# Shaping an antibody against the NusA S1 domain

The target is the S1 motif domain of transcription termination/antitermination protein NusA from Thermus thermophilus: GQVLTGVVTRVDNRGNVFVELGRGEAYLPRSEQIPTEKYHPGQRIKVYLKKVDKSAKGPSLLVSR

The starting antibody Fv, numbered sequentially along each chain: VH: QVQLVQSGAEVKKPGSSVKVSCKASGGTSSDDAISWVRQAPGQGLEWMGWIFIAVGKTNYAQKFQGRVIITADESSNTAYMELNSLKSEDTAVYYCAKMAFYPYDDSGYGYVAAFDIWGQGTMVTVSS VL: DIVLTQTPLSLPVSLGDQASISCRSSQSLDDSDEPVSIHWYLQKPGQSPKLLIYKISNRFSGVPDRFSGSGSGTDFTLKISRVEAEDLGVYFCSQSTEKYRTTFGAGTKLELK

Backbone model:
């Protein structure tokens, strides 16, 4: 569990957010988002690193807001 | 507001490499995402790849995978495109372009990109 | 990758004519599992391309209202209601995906008769 700063690179068609941390790409699912926040590509955000999601196809880092 | 200024024209021999720079100035430049697009003489436009400058995340067109390296220097808000193992068919004007992100629809989910600001272009000539 | 086919490749006009340029995609953009959209650019002689239309029909800032875009599925159109001298050049359609991968049509040259 660390707080890291990353850049949103993509918001998919279901509202999940992909965040580049420099050391890897992270996944911010809608369930881990702050509901009133909107996310857009290029946006800098602070995230909390929760775990590695080995079942995911794509980014292996799971983050939360 | 934002301007993209590219490095000057280059003449290269086959088998060598070229590295073209693209400096973004004006506006809030640290969050820029830049694409590279080339145009051979008398030909159309060909997308090569993109970079998010602040974090160095890249994506390359399949045709250029393995030959192109796109990098950035966040402190100078400059992107670079290096093309290796040059051939005569790599003779082209190389453009950098700023990506503008638009929501796909009213849901706010999904984004697509267009190129709203283009550099002046850098002519790279590959000849023996 | 989605292939974009533009027709015609050359479009001779007189000033004041209405012009219509077609862009056809190799796959329906309505059937894509991820969002895909069409953009239009104009490259005037000796210049870099400039964005005209994004997301099929939205005019970019400063683009005159004589330019309009439309389409769906595989068929997309750029129309110019009254061609002016400053409109001459090569028009490119492009497609852009959610992951921002891009391909371009081959271009349509709008030129005087």
């Amino acid at each position: 569990g660390q707080v890291l700063t990353g850049v949103v690179t993509r918001v998919d068609n279901r509202g999940n957010v992909f965040v580049e941390l420099g050391r890897g790409e992270a996944y911010l699912p809608r369930s881990e988002q702050i509901p009133t926040e909107k996310y857009h590509p290029g946006q800098r955000i602070k995230v909390y690193l929760k775990k590695v999601d080995k079942s995911a196809k794509g980014p292996s880092l799971l983050v939360s807001r | 507001q934002v301007q993209l200024v590219q490095s000057g024209a280059e003449v290269k021999k086959p088998g060598s490499s070229v590295k073209v720079s693209c400096k973004a100035s004006g506006g809030t430049s640290s969050d820029d995402a830049i694409s590279w697009v080339r145009q051979a003489p008398g030909q159309g436009l060909e997308w090569m790849g993109w970079i998010f400058i602040a974090v160095g995340k890249t994506n390359y067109a399949q045709k250029f995978q393995g030959r192109v390296i796109i990098t950035a220097d966040e402190s100078s808000n400059t992107a670079y495109m290096e093309l290796n193992s040059l051939k005569s068919e790599d003779t082209a004007v190389y453009y950098c372009a700023k990506m503008a992100f638009y929501p796909y629809d009213d849901s706010g989910y999904g984004y697509v990109a267009a190129f709203d600001i283009w550099g002046q272009g850098t002519m790279v000539t590959v000849s023996s | 990758d989605i292939v974009l086919t533009q027709t015609p490749l050359s479009l001779p006009v007189s000033l004041g004519d209405q012009a219509s340029i077609s862009c056809r995609s190799s796959q329906s953009l309505d059937d894509s599992d991820e969002p895909v959209s069409i953009h239009w650019y104009l490259q005037k002689p000796g210049q870099s391309p400039k964005l005209l239309i994004y997301k099929i029909s939205n005019r970019f800032s400063g683009v005159p209202d004589r330019f309009s875009g439309s389409g769906s599925g595989t068929d997309f159109t750029l129309k110019i209601s009254r061609v002016e001298a400053e409109d001459l050049g090569v028009y490119f359609c492009s497609q852009s995906t959610e992951k921002y991968r891009t391909t371009f049509g081959a271009g349509t040259k709008l030129e005087l008769k």

Every structure and binding verdict here is computed, not measured.

## The loops around target Asn13 and Pro41

Would a mutant with glycine in place of heavy-chain Tyr111, glutamate in place of light-chain Asp33 and glycine in place of light-chain Pro35 outbind the starting design?

Prediction: probably not; it falls short. In CDR-H3, Tyr111 rests against target Val11, His40 and Pro41 and hydrogen-bonds to the Tyr39 backbone, while glycine only grazes Val11. In CDR-L1, Glu33 keeps a backbone bond to target Asn13, but Gly35 loses proline's packing there. Lost side-chain surface is the likely cost.

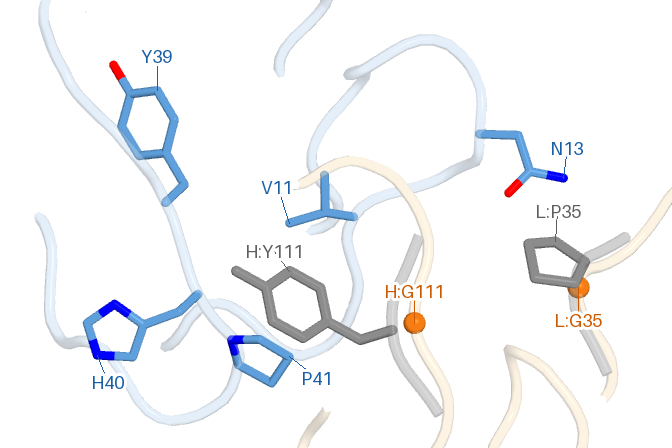
Glycines in place of heavy-chain Tyr111 and light-chain Pro35, with old side chains gray, new ones orange, and target Val11, Asn13, His40 and Pro41 blue. In every panel, a dashed line is a polar contact in that particular model; the description keeps to bonds found in a majority of the models.

Does the target get a stronger partner with isoleucine in place of heavy-chain Phe52, glycine in place of heavy-chain Phe101, asparagine in place of heavy-chain Tyr109 and phenylalanine in place of light-chain Glu98?

Prediction: no, a far weaker one, with no reliable docking. The three original rings cover target Thr9, Pro41 and the Asn13–Gly15 stretch respectively, and Glu98 pairs with target Arg10. Removing so much together probably leaves too little anchorage.

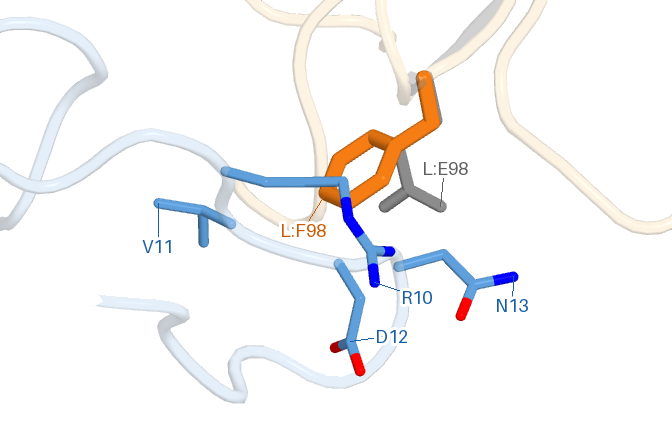
Phenylalanine in place of light-chain Glu98, overlaid on the earlier pose near target Arg10 to Asn13.

How does tyrosine in place of heavy-chain Ser30 stack up against the starting design?

Prediction: ahead of it. This CDR-H1 serine only brushes target Arg44, whereas tyrosine lies against His40, Gly42 and Gln43. Heavy-chain Phe101 also gains contact with target His40. The broad ring seems to cover surface that serine cannot reach, and this mutant becomes the current lead.

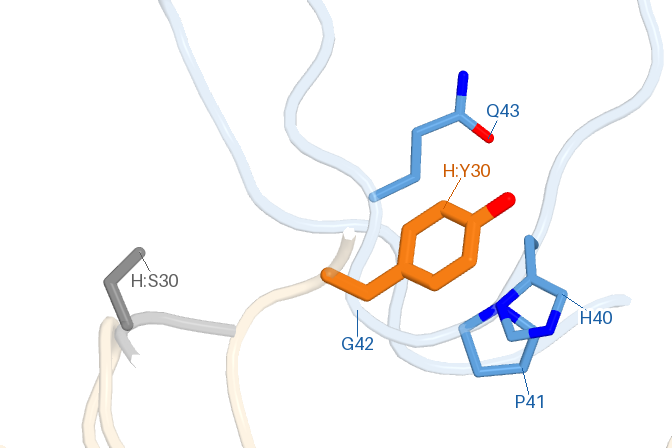
Tyrosine in place of heavy-chain Ser30 beside target His40 to Gln43, with the old binder overlaid on the new pose.

Would the current lead be beaten by asparagine in place of heavy-chain Tyr30, isoleucine in place of heavy-chain Phe101, lysine in place of heavy-chain Tyr109 and tyrosine in place of light-chain Glu98?

Prediction: probably not; it falls far short and finds no convincing position. Again, three contacting rings and the partner of target Arg10 disappear. Lysine may also be repelled by target Arg30, which Tyr109 hydrogen-bonds to.

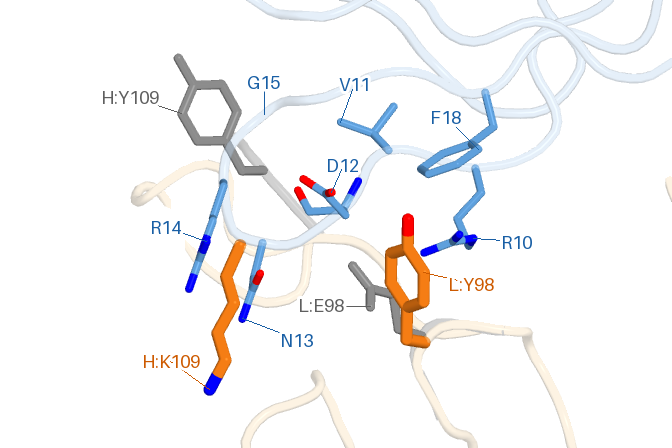
Lysine in place of heavy-chain Tyr109 and tyrosine in place of light-chain Glu98, overlaid on the earlier pose near target Arg10 to Gly15.

## The strands around target Arg10 and Glu20

Is the antibody a stronger partner with tryptophan in place of heavy-chain Tyr111, histidine in place of light-chain Lys99 and isoleucine in place of light-chain Arg101?

Prediction: no, an equivalent one, so the lead stays. Tryptophan covers the same target Val11, His40 and Pro41 but drops the bond to Tyr39. In CDR-L3, histidine leans on target Arg10 as lysine does, and position 101 makes no lasting contact either way.

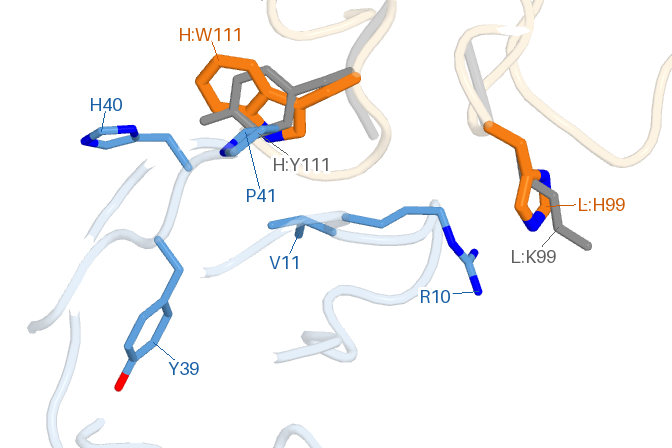
Tryptophan in place of heavy-chain Tyr111 and histidine in place of light-chain Lys99, near target Arg10, Val11, His40 and Pro41.

How does a mutant with phenylalanine in place of heavy-chain Asp31, arginine in place of heavy-chain Lys57 and phenylalanine in place of light-chain Asp33 compare?

Prediction: behind the lead. Asp31 has a salt bridge to target Arg44 and a backbone bond to Gly42, and phenylalanine keeps neither, plausibly the main loss. In CDR-H2, arginine shifts lysine's salt bridge from target Glu25 to Glu20. Light-chain Phe33 retains the backbone bond to target Asn13.

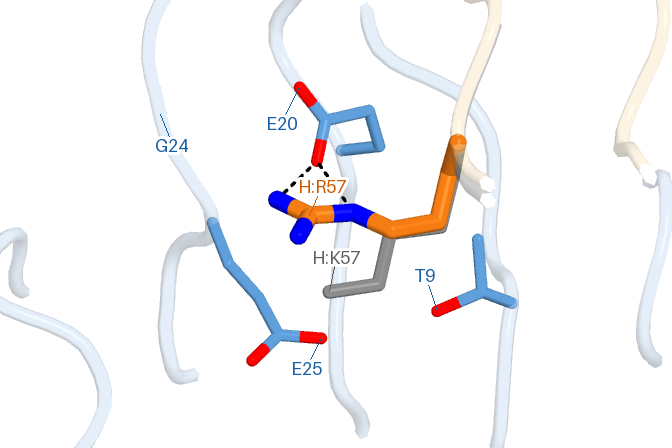
Arginine in place of heavy-chain Lys57, near target Thr9, Glu20 and Glu25.

Would binding improve with histidine in place of heavy-chain Tyr30, valine in place of heavy-chain Ala54, and arginines in place of light-chain Lys99 and Tyr100?

Prediction: probably not; it drops sharply, leaving no trustworthy pose. Tyr100 normally packs against target Thr9 and bonds to its backbone. Two arginines near target Arg10 could be repelled, though the smaller ring at heavy-chain 30 may also matter. Ala54 has little contact to lose.

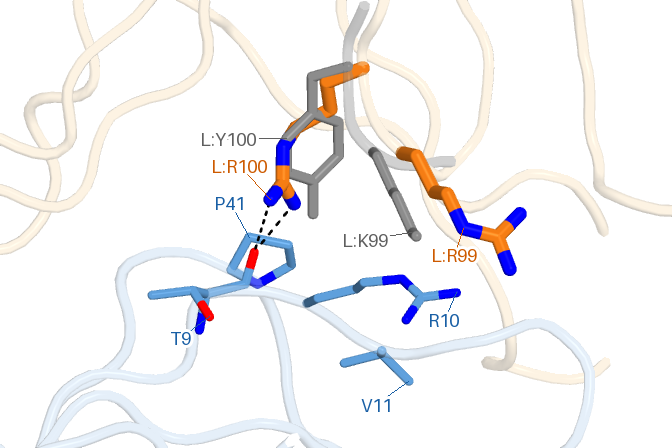
Arginines in place of light-chain Lys99 and Tyr100, near target Thr9, Arg10 and Val11.

## The margins of CDR-H1 and CDR-L3

Does leucine in place of heavy-chain Asp32, with tryptophan in place of heavy-chain Tyr111 and histidine in place of light-chain Lys99, make a stronger partner?

Prediction: yes, and all three are carried forward. Trp111 and His99 keep their predecessors' packing, while neither aspartate nor leucine at 32 steadily touches the target. The contacts do not explain the gain.

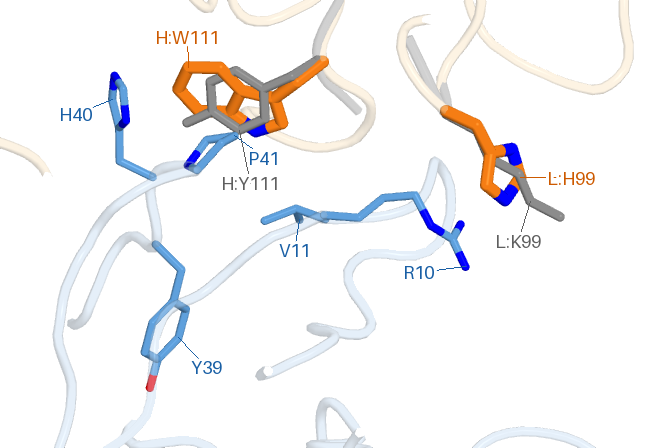
Tryptophan in place of heavy-chain Tyr111 and histidine in place of light-chain Lys99, beside target Arg10, Val11 and Tyr39 to Pro41.

How does isoleucine in place of light-chain Arg101 fare alone?

Prediction: roughly level, so the lead is unchanged. Neither side chain engages the target. This mutant differs from the earlier Trp111, His99 and Ile101 combination only by heavy-chain Leu32, which points to leucine as the source of the preceding gain, perhaps through loop shape.

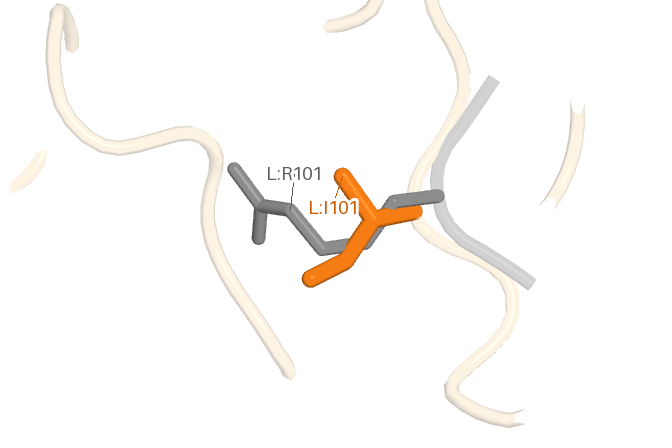
Isoleucine in place of light-chain Arg101, with no target residue close enough to draw.

Would the lead be overtaken by glutamate in place of heavy-chain Asp31 plus, in the light chain, tyrosine in place of Pro35, isoleucine in place of Arg101 and serine in place of Thr102?

Prediction: most likely, yes, and all four join the current lead. Glutamate preserves aspartate's contacts with target Val7, Gly42 and Arg44. Tyr35 only skims target Asn13, and positions 101 and 102 stay out of contact. Elsewhere, heavy-chain Asp106 gains a backbone bond to target Lys38, while light-chain Glu98 loses its salt bridge to target Arg10. No single replacement can take the credit.

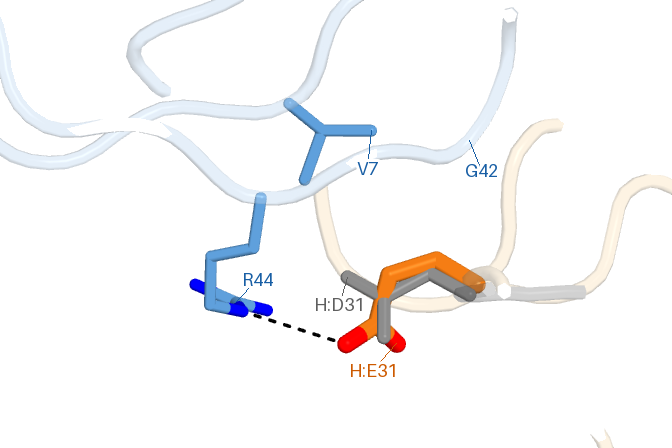
Glutamate in place of heavy-chain Asp31, beside target Val7, Gly42 and Arg44.

## The aromatic patch from target His40 to Gln43

Is a stronger partner made by leucine in place of heavy-chain Tyr30, valine in place of heavy-chain Phe101 and aspartate in place of light-chain Glu98?

Prediction: no, a much weaker one. Leucine abandons target His40, Gly42 and Gln43 for Arg44, and neighboring heavy-chain Glu31 loses its contacts, salt bridge included. Valine still touches target Pro41, but the shorter aspartate misses glutamate's bond to the target Asn13 backbone. CDR-H1 appears to have slipped.

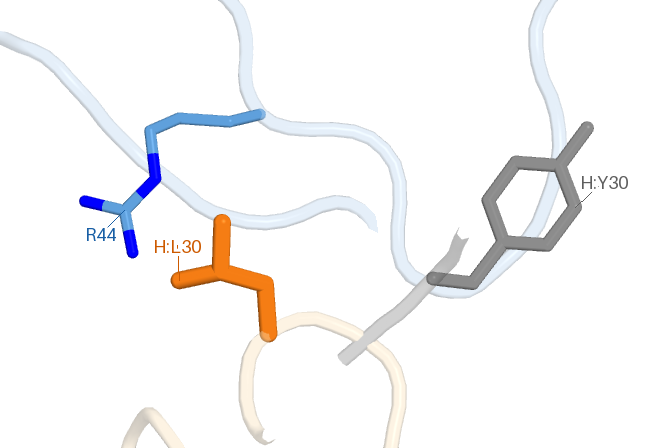
Leucine in place of heavy-chain Tyr30 near target Arg44, with the old binder overlaid on the new pose.

Where does the antibody stand with histidine in place of light-chain Tyr100 and, in the heavy chain, glutamate in place of Tyr30, phenylalanine in place of Val55 and tyrosine in place of Trp111?

Prediction: behind the lead. Glu30 hydrogen-bonds to target His40 but leaves Gly42 and Gln43 uncovered. Phe55 trades valine's contact with target Glu20 for a wider spread around Val7 and Gly22, while Tyr111 and His100 keep their predecessors' contacts. Touching more residues at 55 apparently does not offset the losses.

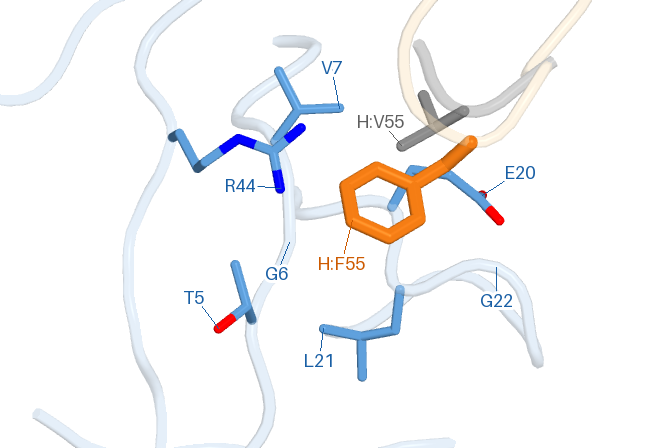
Phenylalanine in place of heavy-chain Val55, near target Val7, Glu20, Gly22 and Arg44.

Would phenylalanine in place of heavy-chain Trp111 beat the lead when joined by light-chain serine in place of Asp33, arginine in place of Glu34 and arginine in place of Tyr100?

Prediction: probably not; it trails badly, with no dependable binding position. The ring facing target Pro41 shrinks, two acids near target Asn13 vanish, and the tyrosine bonded to target Thr9 goes. The added positive charge may suit target Arg10 and Arg14 poorly.

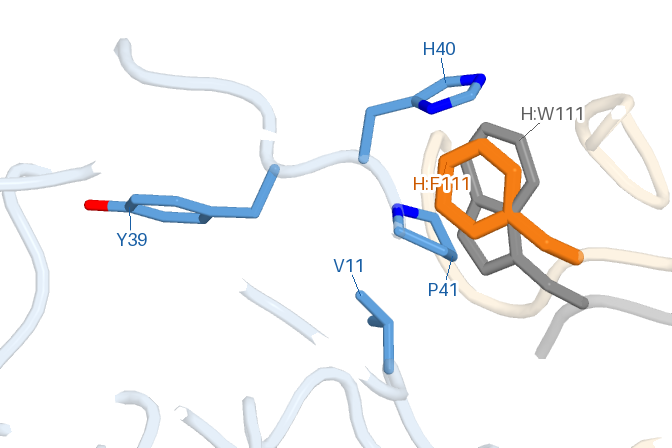
Phenylalanine in place of heavy-chain Trp111, near target Val11, His40 and Pro41.

Does the target gain a stronger partner from heavy-chain asparagine in place of Glu31, valine in place of Ala54, and tyrosines in place of Phe101 and Trp111?

Prediction: no, a far weaker one. Both tyrosines preserve the old packing, and Val54 remains peripheral. Neutral Asn31, however, loses the salt bridge to target Arg44 and the backbone bond to Gly42, and heavy-chain Tyr30 lifts off its patch. Positions 30 and 31 seem to support each other.

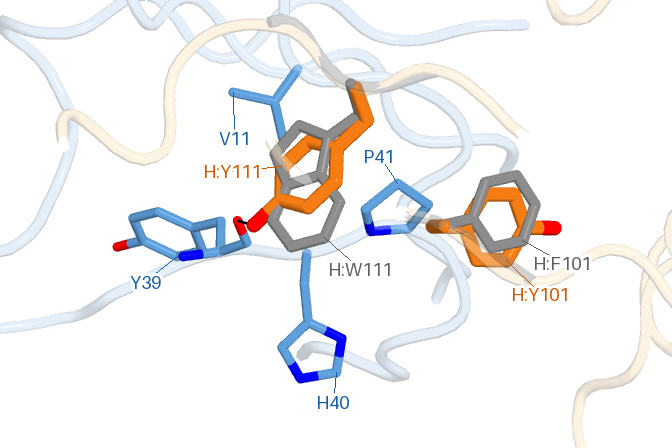
Tyrosines in place of heavy-chain Phe101 and Trp111, near target Val11, His40 and Pro41.

How does binding compare with tyrosine in place of light-chain His99 and, in the heavy chain, serine in place of Tyr30, aspartate in place of Glu31 and tyrosine in place of Trp111?

Prediction: behind the lead. Tyr111 regains its bond to target Tyr39, and Tyr99 still meets target Arg10. But serine makes no steady contact, and Asp31 keeps only the salt bridge to target Arg44. Uncovering the patch around target Gly42 is a likely cause.

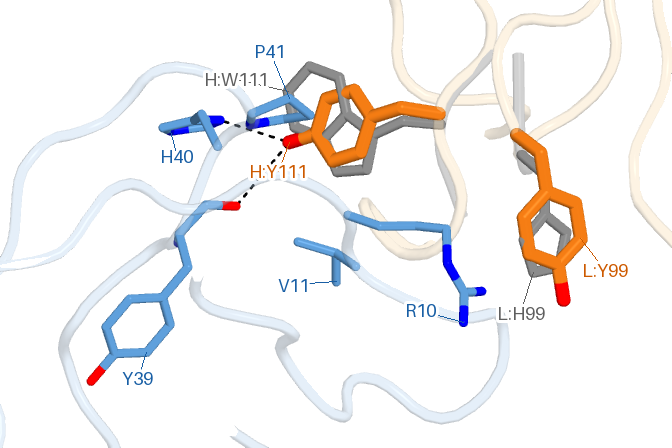
Tyrosines in place of heavy-chain Trp111 and light-chain His99, near target Arg10, Val11 and Tyr39 to Pro41.

## CDR-H3 against target Val11 to Gly15

Would aspartate in place of heavy-chain Tyr109, tyrosine in place of heavy-chain Gly110 and histidine in place of light-chain Glu98 outdo the lead?

Prediction: probably not; it falls short. Aspartate forms a salt bridge with target Arg30 but loses the packing against Arg14. Tyr110 contacts target Asp12 and Asn13 without glycine's backbone bonds to Val11 and Asp12, and His98 drops the bond to Asn13. Close backbone pairing may matter more than the new charge pair.

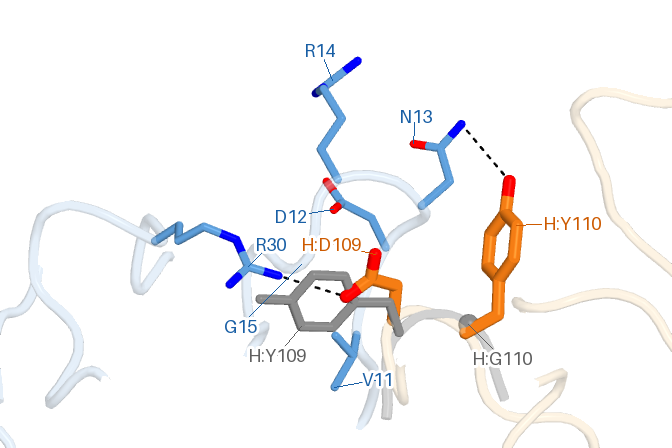
Aspartate in place of heavy-chain Tyr109 and tyrosine in place of heavy-chain Gly110, near target Val11 to Gly15 and Arg30.

## The whole interface

The best design carries heavy-chain Tyr30, Glu31, Leu32 and Trp111 with light-chain Tyr35, His99, Ile101 and Ser102. It is predicted to bind far better than the start, with a confidently modelled interface: VH: QVQLVQSGAEVKKPGSSVKVSCKASGGTSYELAISWVRQAPGQGLEWMGWIFIAVGKTNYAQKFQGRVIITADESSNTAYMELNSLKSEDTAVYYCAKMAFYPYDDSGYGWVAAFDIWGQGTMVTVSS VL: DIVLTQTPLSLPVSLGDQASISCRSSQSLDDSDEYVSIHWYLQKPGQSPKLLIYKISNRFSGVPDRFSGSGSGTDFTLKISRVEAEDLGVYFCSQSTEHYISTFGAGTKLELK

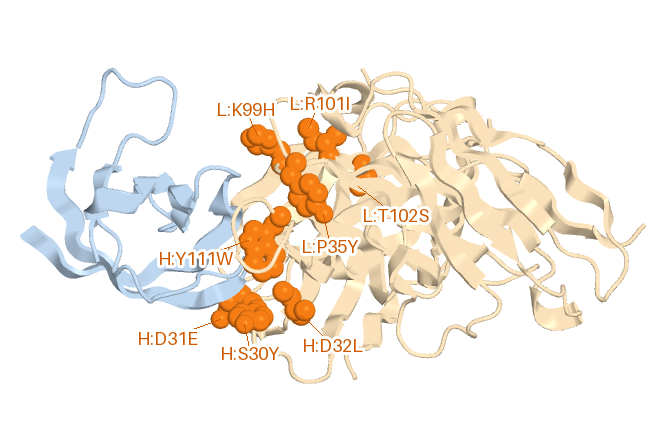
The final complex, with the target pale blue, the binder pale orange and changed side chains as orange spheres.

The predictions favor tyrosine at heavy-chain 30, over target His40, Gly42 and Gln43, beside an acid at heavy-chain 31 for target Arg44. They also favor leucine at heavy-chain 32, despite its lack of contact, and tryptophan or tyrosine at heavy-chain 111, over target Val11, His40 and Pro41.

With less certainty, since these changed only in groups, they favor keeping heavy-chain Phe52, Phe101 and Tyr109 for packing, Lys57 for target Glu25, and Gly110 for backbone pairing. Light-chain Glu98 and Tyr100 supply hydrogen bonds to the target backbone.

The modelled patterns to avoid are stripping away interface rings, neutralizing heavy-chain 31, and crowding light-chain arginines near target Arg10.